# Redesigning a minibinder against a putative diguanylate cyclase

Target, a putative diguanylate cyclase from Escherichia coli (possibly one domain of it): MPGRIIRLFKRYHISPQAVILEITEEQAFSNAESSMYNIEQLHKFGFRIAIDDFGTGYANYERLKRLQADIIKIDGVFVKDIVTNTLDAMIVRSITDLAKAKSLSVVAEFVETQQQQALLHKLGVQYLQGYLIGRPQPLAD

Starting binder, 92 residues: DDDVVEFVVPYVRDDDRAIGRLFNFDGNFVIVFVIFDGGRPHAFAFSSDEDLDLTVFDVRLRRDGDLRELTFWIRNNDGDEVRVRVIYFREN

Co-folded model of the target and the binder:
Amino acid sequence: MPGRIIRLFKRYHISPQAVILEITEEQAFSNAESSMYNIEQLHKFGFRIAIDDFGTGYANYERLKRLQADIIKIDGVFVKDIVTNTLDAMIVRSITDLAKAKSLSVVAEFVETQQQQALLHKLGVQYLQGYLIGRPQPLAD
Amino acid sequence: DDDVVEFVVPYVRDDDRAIGRLFNFDGNFVIVFVIFDGGRPHAFAFSSDEDLDLTVFDVRLRRDGDLRELTFWIRNNDGDEVRVRVIYFREN
């Protein structure tokens, strides 16, 4: 794997440190030893690692402590109703507290309203996916 | 539909050169790169198994304002296929 990627990146003059690799929480922790080994190798190569859809409940915090990650992306299911659902807000706060302890950046996806944005900032989310421009439209099949 | 890997990428800036996604496909750990060359996306796929070649084919880009949808297929040596859908935003 690394040799072919190195040739590709040399062809396009891309540094691995400029690239974020995304993987879902489920995929990162499924067959945990194999997935974590591959993630570790890619991280050592210089890629930044983002855990997507985080908070859907299957990773324990012990596994997250061992994972070589740089970014946590909060699952949109927690963002959707965060203004009205106290449990979702508590879950997000727990995630941001953990992320702070591990020096991870936290991103929230599918933010649609200023109320959601304001609350996410209060809860410690540093980055929002940029939806200040109106609603995303569904893509046609 | 069950064979679609979808990822939504944060707003892609003009100086962003690549995005990547990791996933499991047919028992192997796979990495996909989308590399931007002059704003034009190019897709590449690699397997954790060095003996497996992955073929990227049927690459399509749909534009809707700032929204971009890039779709393509990946096929392994056994003929198994998965469709990848990349949704991202780019000023144009």

At the site, the binder's second strand pairs its backbone with target I20 and E22, while R21 forms salt bridges with target E22 and D52. Nonpolar side chains from strands 2 to 4 cover target I5, L8, F9, Y12, L21 and I23.

Every structure and binding effect described here is a computational prediction, not a measurement. Each variant is made from the baseline, the best design so far. Residues belong to the binder unless labelled as the target's.

## Variant 1

Problem: Evaluate E50→L, D64→L and L67→F: is the predicted binder better, worse or equivalent?

Solution: Equivalent, so the baseline stays. Leucine at loop position 50 cannot keep glutamate's hydrogen bond to the backbone of target M1. F67 gains contact with target I133, position 64 stays off the interface, and F89 leaves target Y131. Gains and losses may cancel.

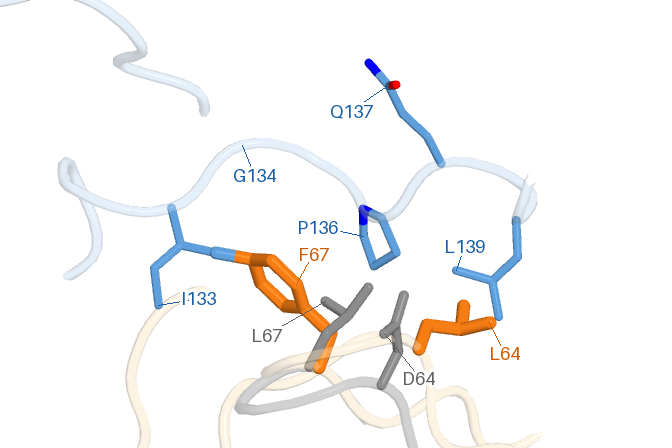
L67→F and D64→L near target I133 and P136, with old side chains gray, new ones orange and target residues blue. Each close-up shows one of several predicted models, with close polar atoms joined by dashes; the text follows the consensus of the predictions, so the two can differ.

## Variant 2

Problem: Say what D37→L, R62→A and F89→W do to the modelled interaction.

Solution: They tighten it, and all three carry forward. Position 37 on strand 3 still lies against target Y12, whose ring may suit leucine better than charged aspartate. Position 62 makes no lasting contact, and W89 loses target Y131. The binder shifts, bringing I19 against target E22. No single mutation can be credited.

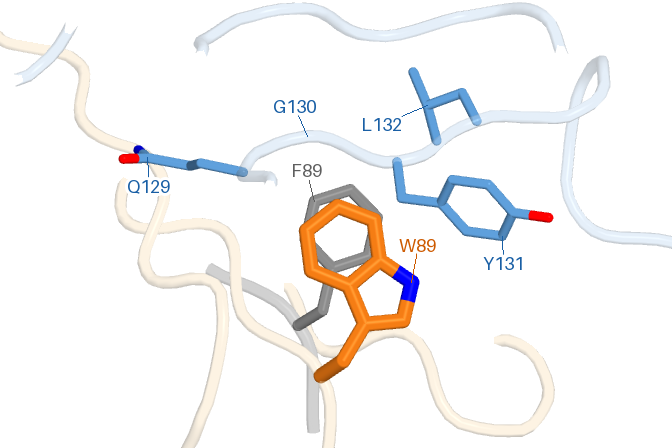
F89→W with target Q129, G130, Y131 and L132.

## Variant 3

Problem: Are I31→M, F33→M and L67→M deleterious to predicted binding?

Solution: Yes, deleterious; the baseline stays. On strand 3, position 31 trades target M1 for target I5. M33 keeps target F9 and F47 but loses target I5 and V19, while position 67 remains out of contact. Flexible methionine may fill this nonpolar patch less well than a phenyl ring.

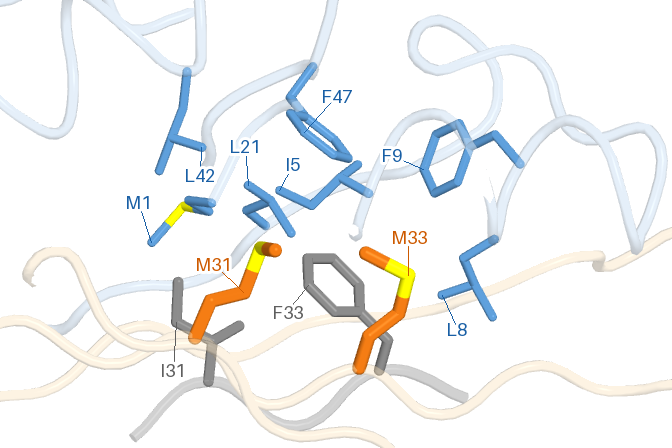
F33→M and I31→M among target I5, F9, L21 and F47.

## Variant 4

Problem: Describe the predicted binding consequence of P10→S, I19→T and F46→K.

Solution: Decline, so none is kept. F46 on strand 4 covers target R4, I5 and L8; lysine gives up that packing and puts a positive charge near target R4, a likely penalty. T19 also loses contact with target E22, and S10 only grazes target P136.

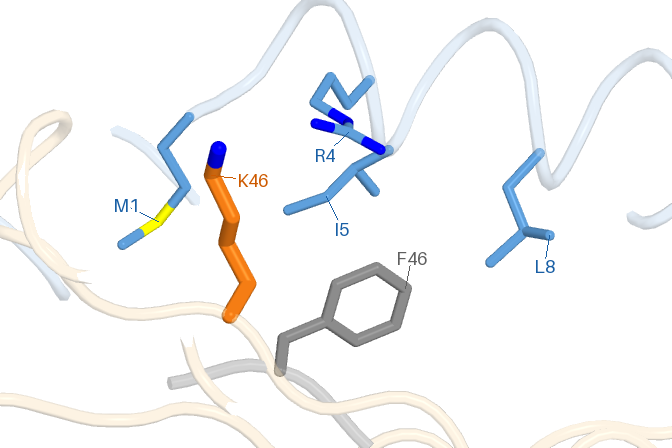
F46→K beside target R4, I5 and L8.

## Variant 5

Problem: Do V8→T, A18→V and L37→D push the computed affinity up or down?

Solution: Neither direction, it seems, and the baseline stays. T8 meets target F110. On strand 2, V18 exchanges target F9 for target I14 and loses alanine's backbone bonds to target A18 and I20. Aspartate at 37 still rests on target Y12, so leucine there may matter little, unless the other mutations compensate.

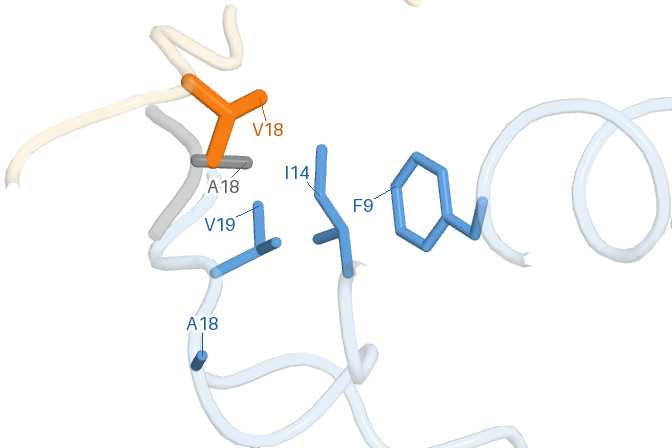
A18→V with target F9, I14, A18 and V19.

## Variant 6

Problem: Would a variant with I19→G, F29→L and F33→D be expected to bind less well than the baseline?

Solution: Yes, far less well, and it is dropped. With no reliable placement on the target, its contacts are unknown. Aspartate would bring charge where F33 meets nonpolar target I5, F9, V19 and F47, and glycine may loosen strand 2. F29 only brushes the target in this baseline, leaving its part unclear.

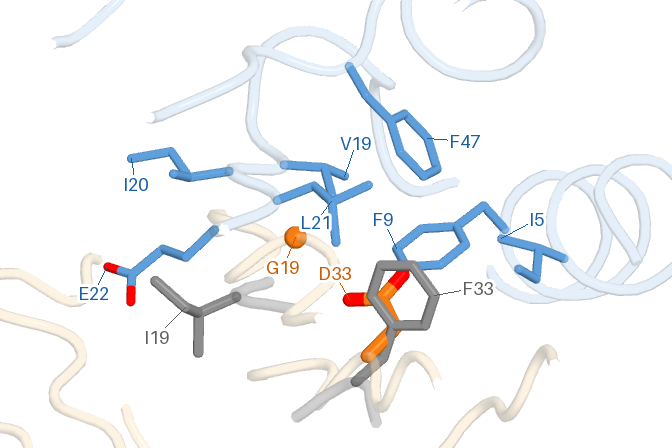
F33→D and I19→G laid onto the baseline's pose, near target I5, F9, E22 and F47.

## Variant 7

Problem: Evaluate Y11→H, R17→Q and E50→D: is predicted binding better, worse or equivalent?

Solution: Equivalent, leaving the baseline unchanged. Loop positions 11 and 17 make little contact before or after. The shorter D50 loses the hydrogen bond to target M1, which, as in variant 1, appears dispensable.

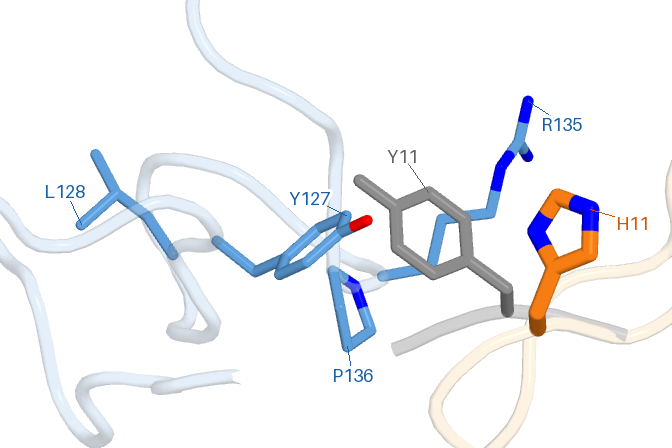
Y11→H near target R135 and P136.

## Variant 8

Problem: Say what F7→W, A18→V and E50→D do to the predicted interaction.

Solution: They tighten it, and all three join the baseline. W7, like phenylalanine, only grazes target E22. V18 lies against target I14 and V19, giving up alanine's backbone pairing. D50 keeps the bond to target M1 and adds one from its backbone to target R4. As the binder shifts, L22 settles against target L21 and L42.

A18→V and E50→D each appear in an earlier neutral variant, so W7 or the combination may be responsible; the contacts do not settle which.

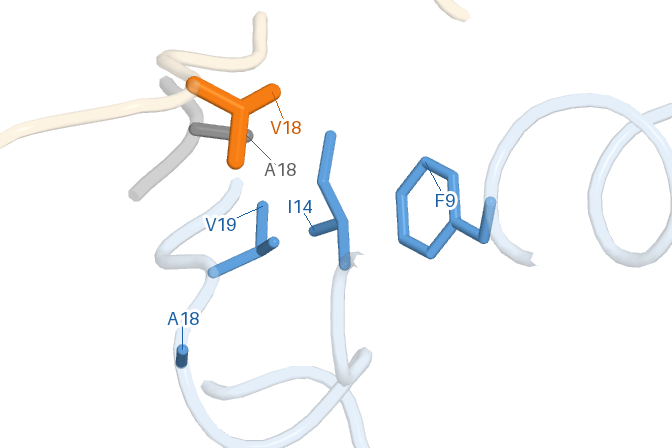
A18→V beside target F9, I14, A18 and V19.

## Variant 9

Problem: Are R21→D, N24→D and F33→Y deleterious to modelled binding?

Solution: Yes, severely, and none is kept. No dependable complex emerges. Aspartate replaces R21's salt bridges to target E22 and D52 with probable repulsion. D24 may disturb asparagine's hydrogen bonds to target Q27 and S35, and Y33 would push a hydroxyl into a nonpolar patch. Any of these could contribute.

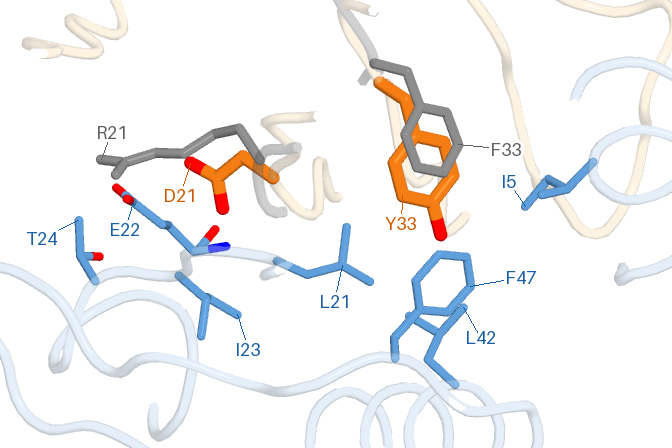
F33→Y and R21→D laid onto the baseline's pose, near target I5, L21, E22 and F47.

## Variant 10

Problem: Give a verdict on the computed binding consequence of V9→P, Y11→V and S48→V.

Solution: Decline; the baseline stands. Y11 now rests on target G134 and R135, contacts the smaller valine loses. Proline at 9 scarcely reaches the target but may distort strand 1, and neighboring V8 leaves target F110. V48's new packing against target N38 apparently does not compensate.

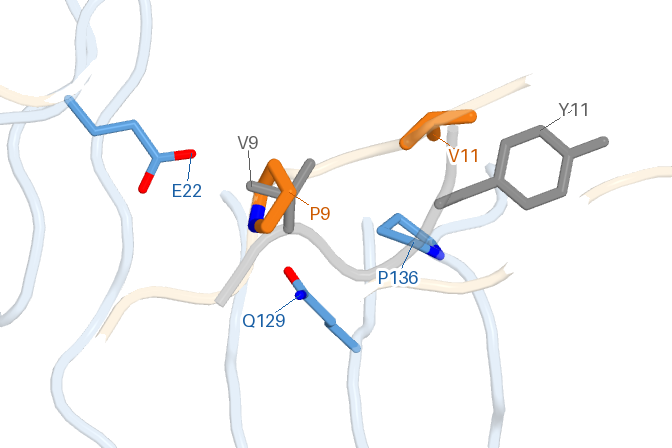
Y11→V and V9→P near target E22, Q129 and P136, with the old binder laid onto the new pose.

## Variant 11

Problem: In your view, do R21→L, L22→P and F29→Y move predicted affinity up or down?

Solution: Far down, so the variant is discarded. It cannot be placed with confidence, but the old contacts suggest why. Leucine cannot form R21's salt bridges. Proline lacks the amide hydrogen used in strand pairing, just where L22 pairs with target E22. Y29 adds a hydroxyl to a ring lying against target I23 and I39.

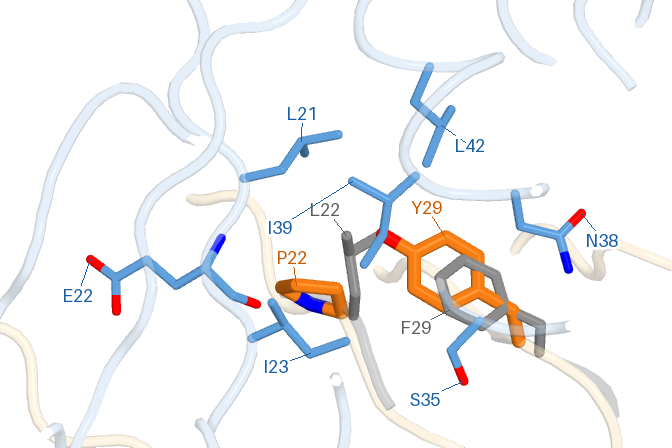
F29→Y and L22→P laid onto the baseline's pose, among target L21, E22, I23 and I39.

## Variant 12

Problem: Would V5→I, V8→T and D15→G be predicted to make the design bind less well?

Solution: No, about as well, and the baseline remains. Position 5 stays out of contact, and threonine, similar in shape to valine, keeps target F110. G15 loses a salt bridge to target R135, suggesting that this loop contact contributes little.

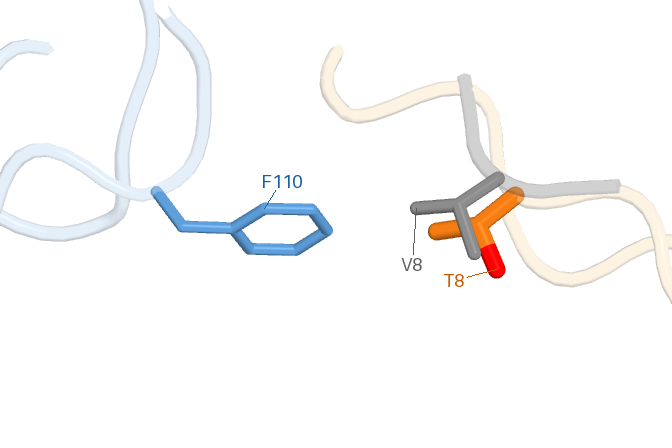
V8→T beside target F110.

## Variant 13

Problem: Evaluate Y11→H, L22→Y and F29→H: is the modelled binder better, worse or equivalent?

Solution: Far worse, and it is set aside. H11 retains tyrosine's contacts. Y22 keeps leucine's and adds a hydrogen bond to target N38. H29, however, leaves target I23, S35, N38 and I39 for target S34. Losing that phenyl packing is a plausible cause, though the bulkier Y22 may also crowd the site.

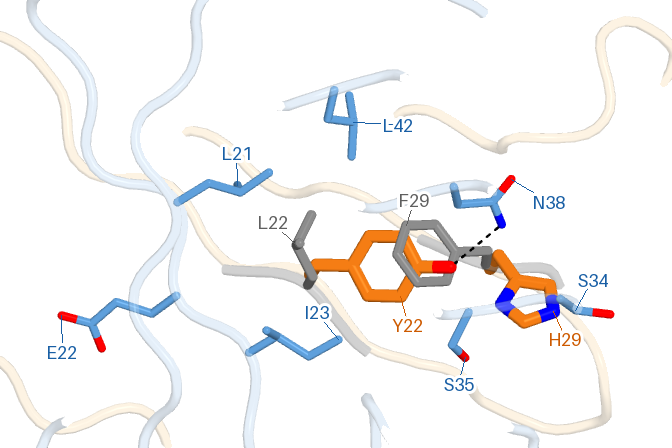
L22→Y and F29→H among target I23, S34, N38 and L42.

## Variant 14

Problem: Say what R13→M, D16→N and F23→Q do to the computed interaction.

Solution: They loosen it greatly and are not kept. M13 removes a like-charge encounter with target R135, but also the packing there. Position 16 stays out of contact, and Q23 merely skims target Q27, where phenylalanine packs. The binder shifts, and R21 stops packing against target E22. These changes only partly explain so large a drop.

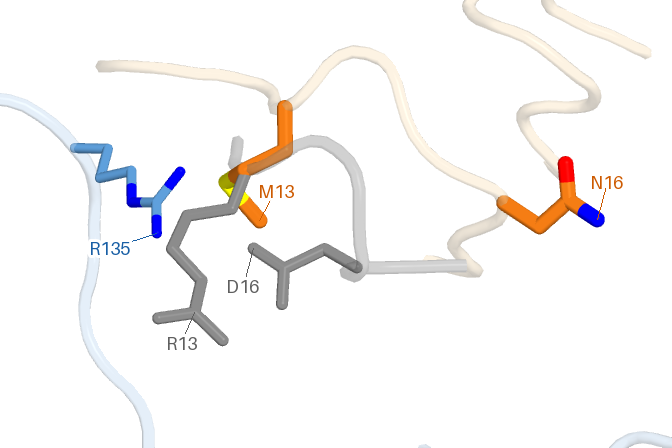
R13→M and D16→N near target R135.

## Variant 15

Problem: Are R13→Y, D16→P and F46→L expected to be deleterious to binding?

Solution: Yes, deleterious, so the baseline holds. L46 keeps target R4 and I5 but no longer reaches target L8. Y13 loses target R135, and P16 makes no steady contact. Both the smaller side chain at 46 and the altered loop could contribute.

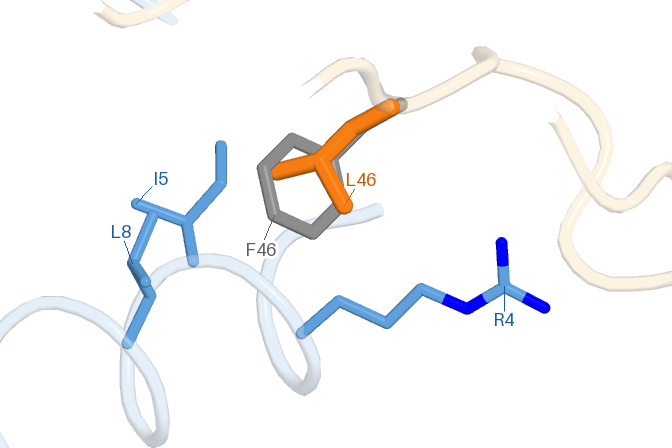
F46→L with target R4, I5 and L8.

## Variant 16

Problem: Describe the predicted binding consequence of L22→F, F29→I and L37→M.

Solution: Decline. It is a steep one, and the baseline stays. F22 keeps the backbone pairing but loses target L42, while I29 only brushes target Q27 and S35 in place of phenylalanine's broad contact. M37 still meets target Y12. The binder shifts and N24 loses hydrogen bonds to target Q27, suggesting that shape matters at 22 and 29 as well as nonpolar character.

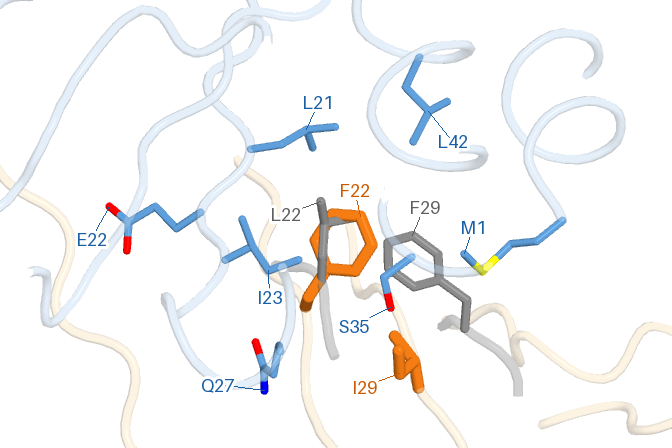
L22→F and F29→I among target L21, I23, Q27, S35 and L42.

## What this target wants

The best design is variant 8, which carries F7→W, A18→V, D37→L, E50→D, R62→A and F89→W. It has a confidently modelled interface and is predicted to bind better than the start.

Final binder: DDDVVEWVVPYVRDDDRVIGRLFNFDGNFVIVFVIFLGGRPHAFAFSSDDDLDLTVFDVRLARDGDLRELTFWIRNNDGDEVRVRVIYWREN

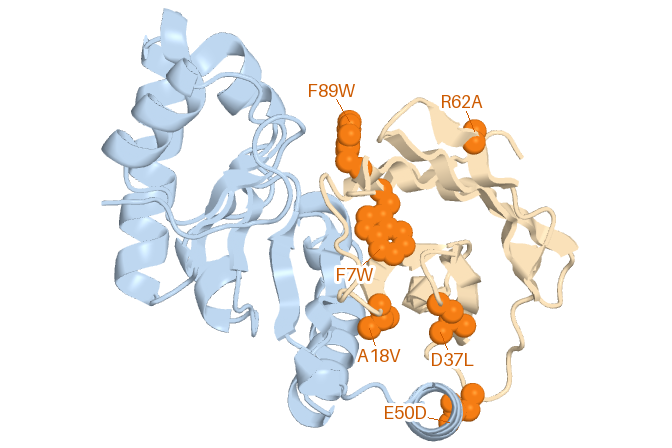
The final complex, target pale blue and binder pale orange, with side chains that differ from the start as orange spheres.

The predictions favor an intact second strand, with G20 and L22 pairing to the backbone of target E22. Along it, they favor a positive R21 for target E22 and D52, leucine at 22 for target L21, I23 and L42, and F23 and the hydrogen-bonding N24 beside target Q27.

They also favor phenylalanine at 29 against target I23 and I39, at 33 against target I5, F9 and F47, and at 46 against target I5 and L8. Loop packing by Y11 and R13 on target R135 may help, whereas positions 8, 15, 37 and 50 appear more tolerant.

Because mutations come in groups, these preferences are inferences. The predictions argue against proline in the pairing strand, negative charge facing target E22 and D52, lysine at 46 beside target R4, and smaller or more polar replacements for those phenylalanines.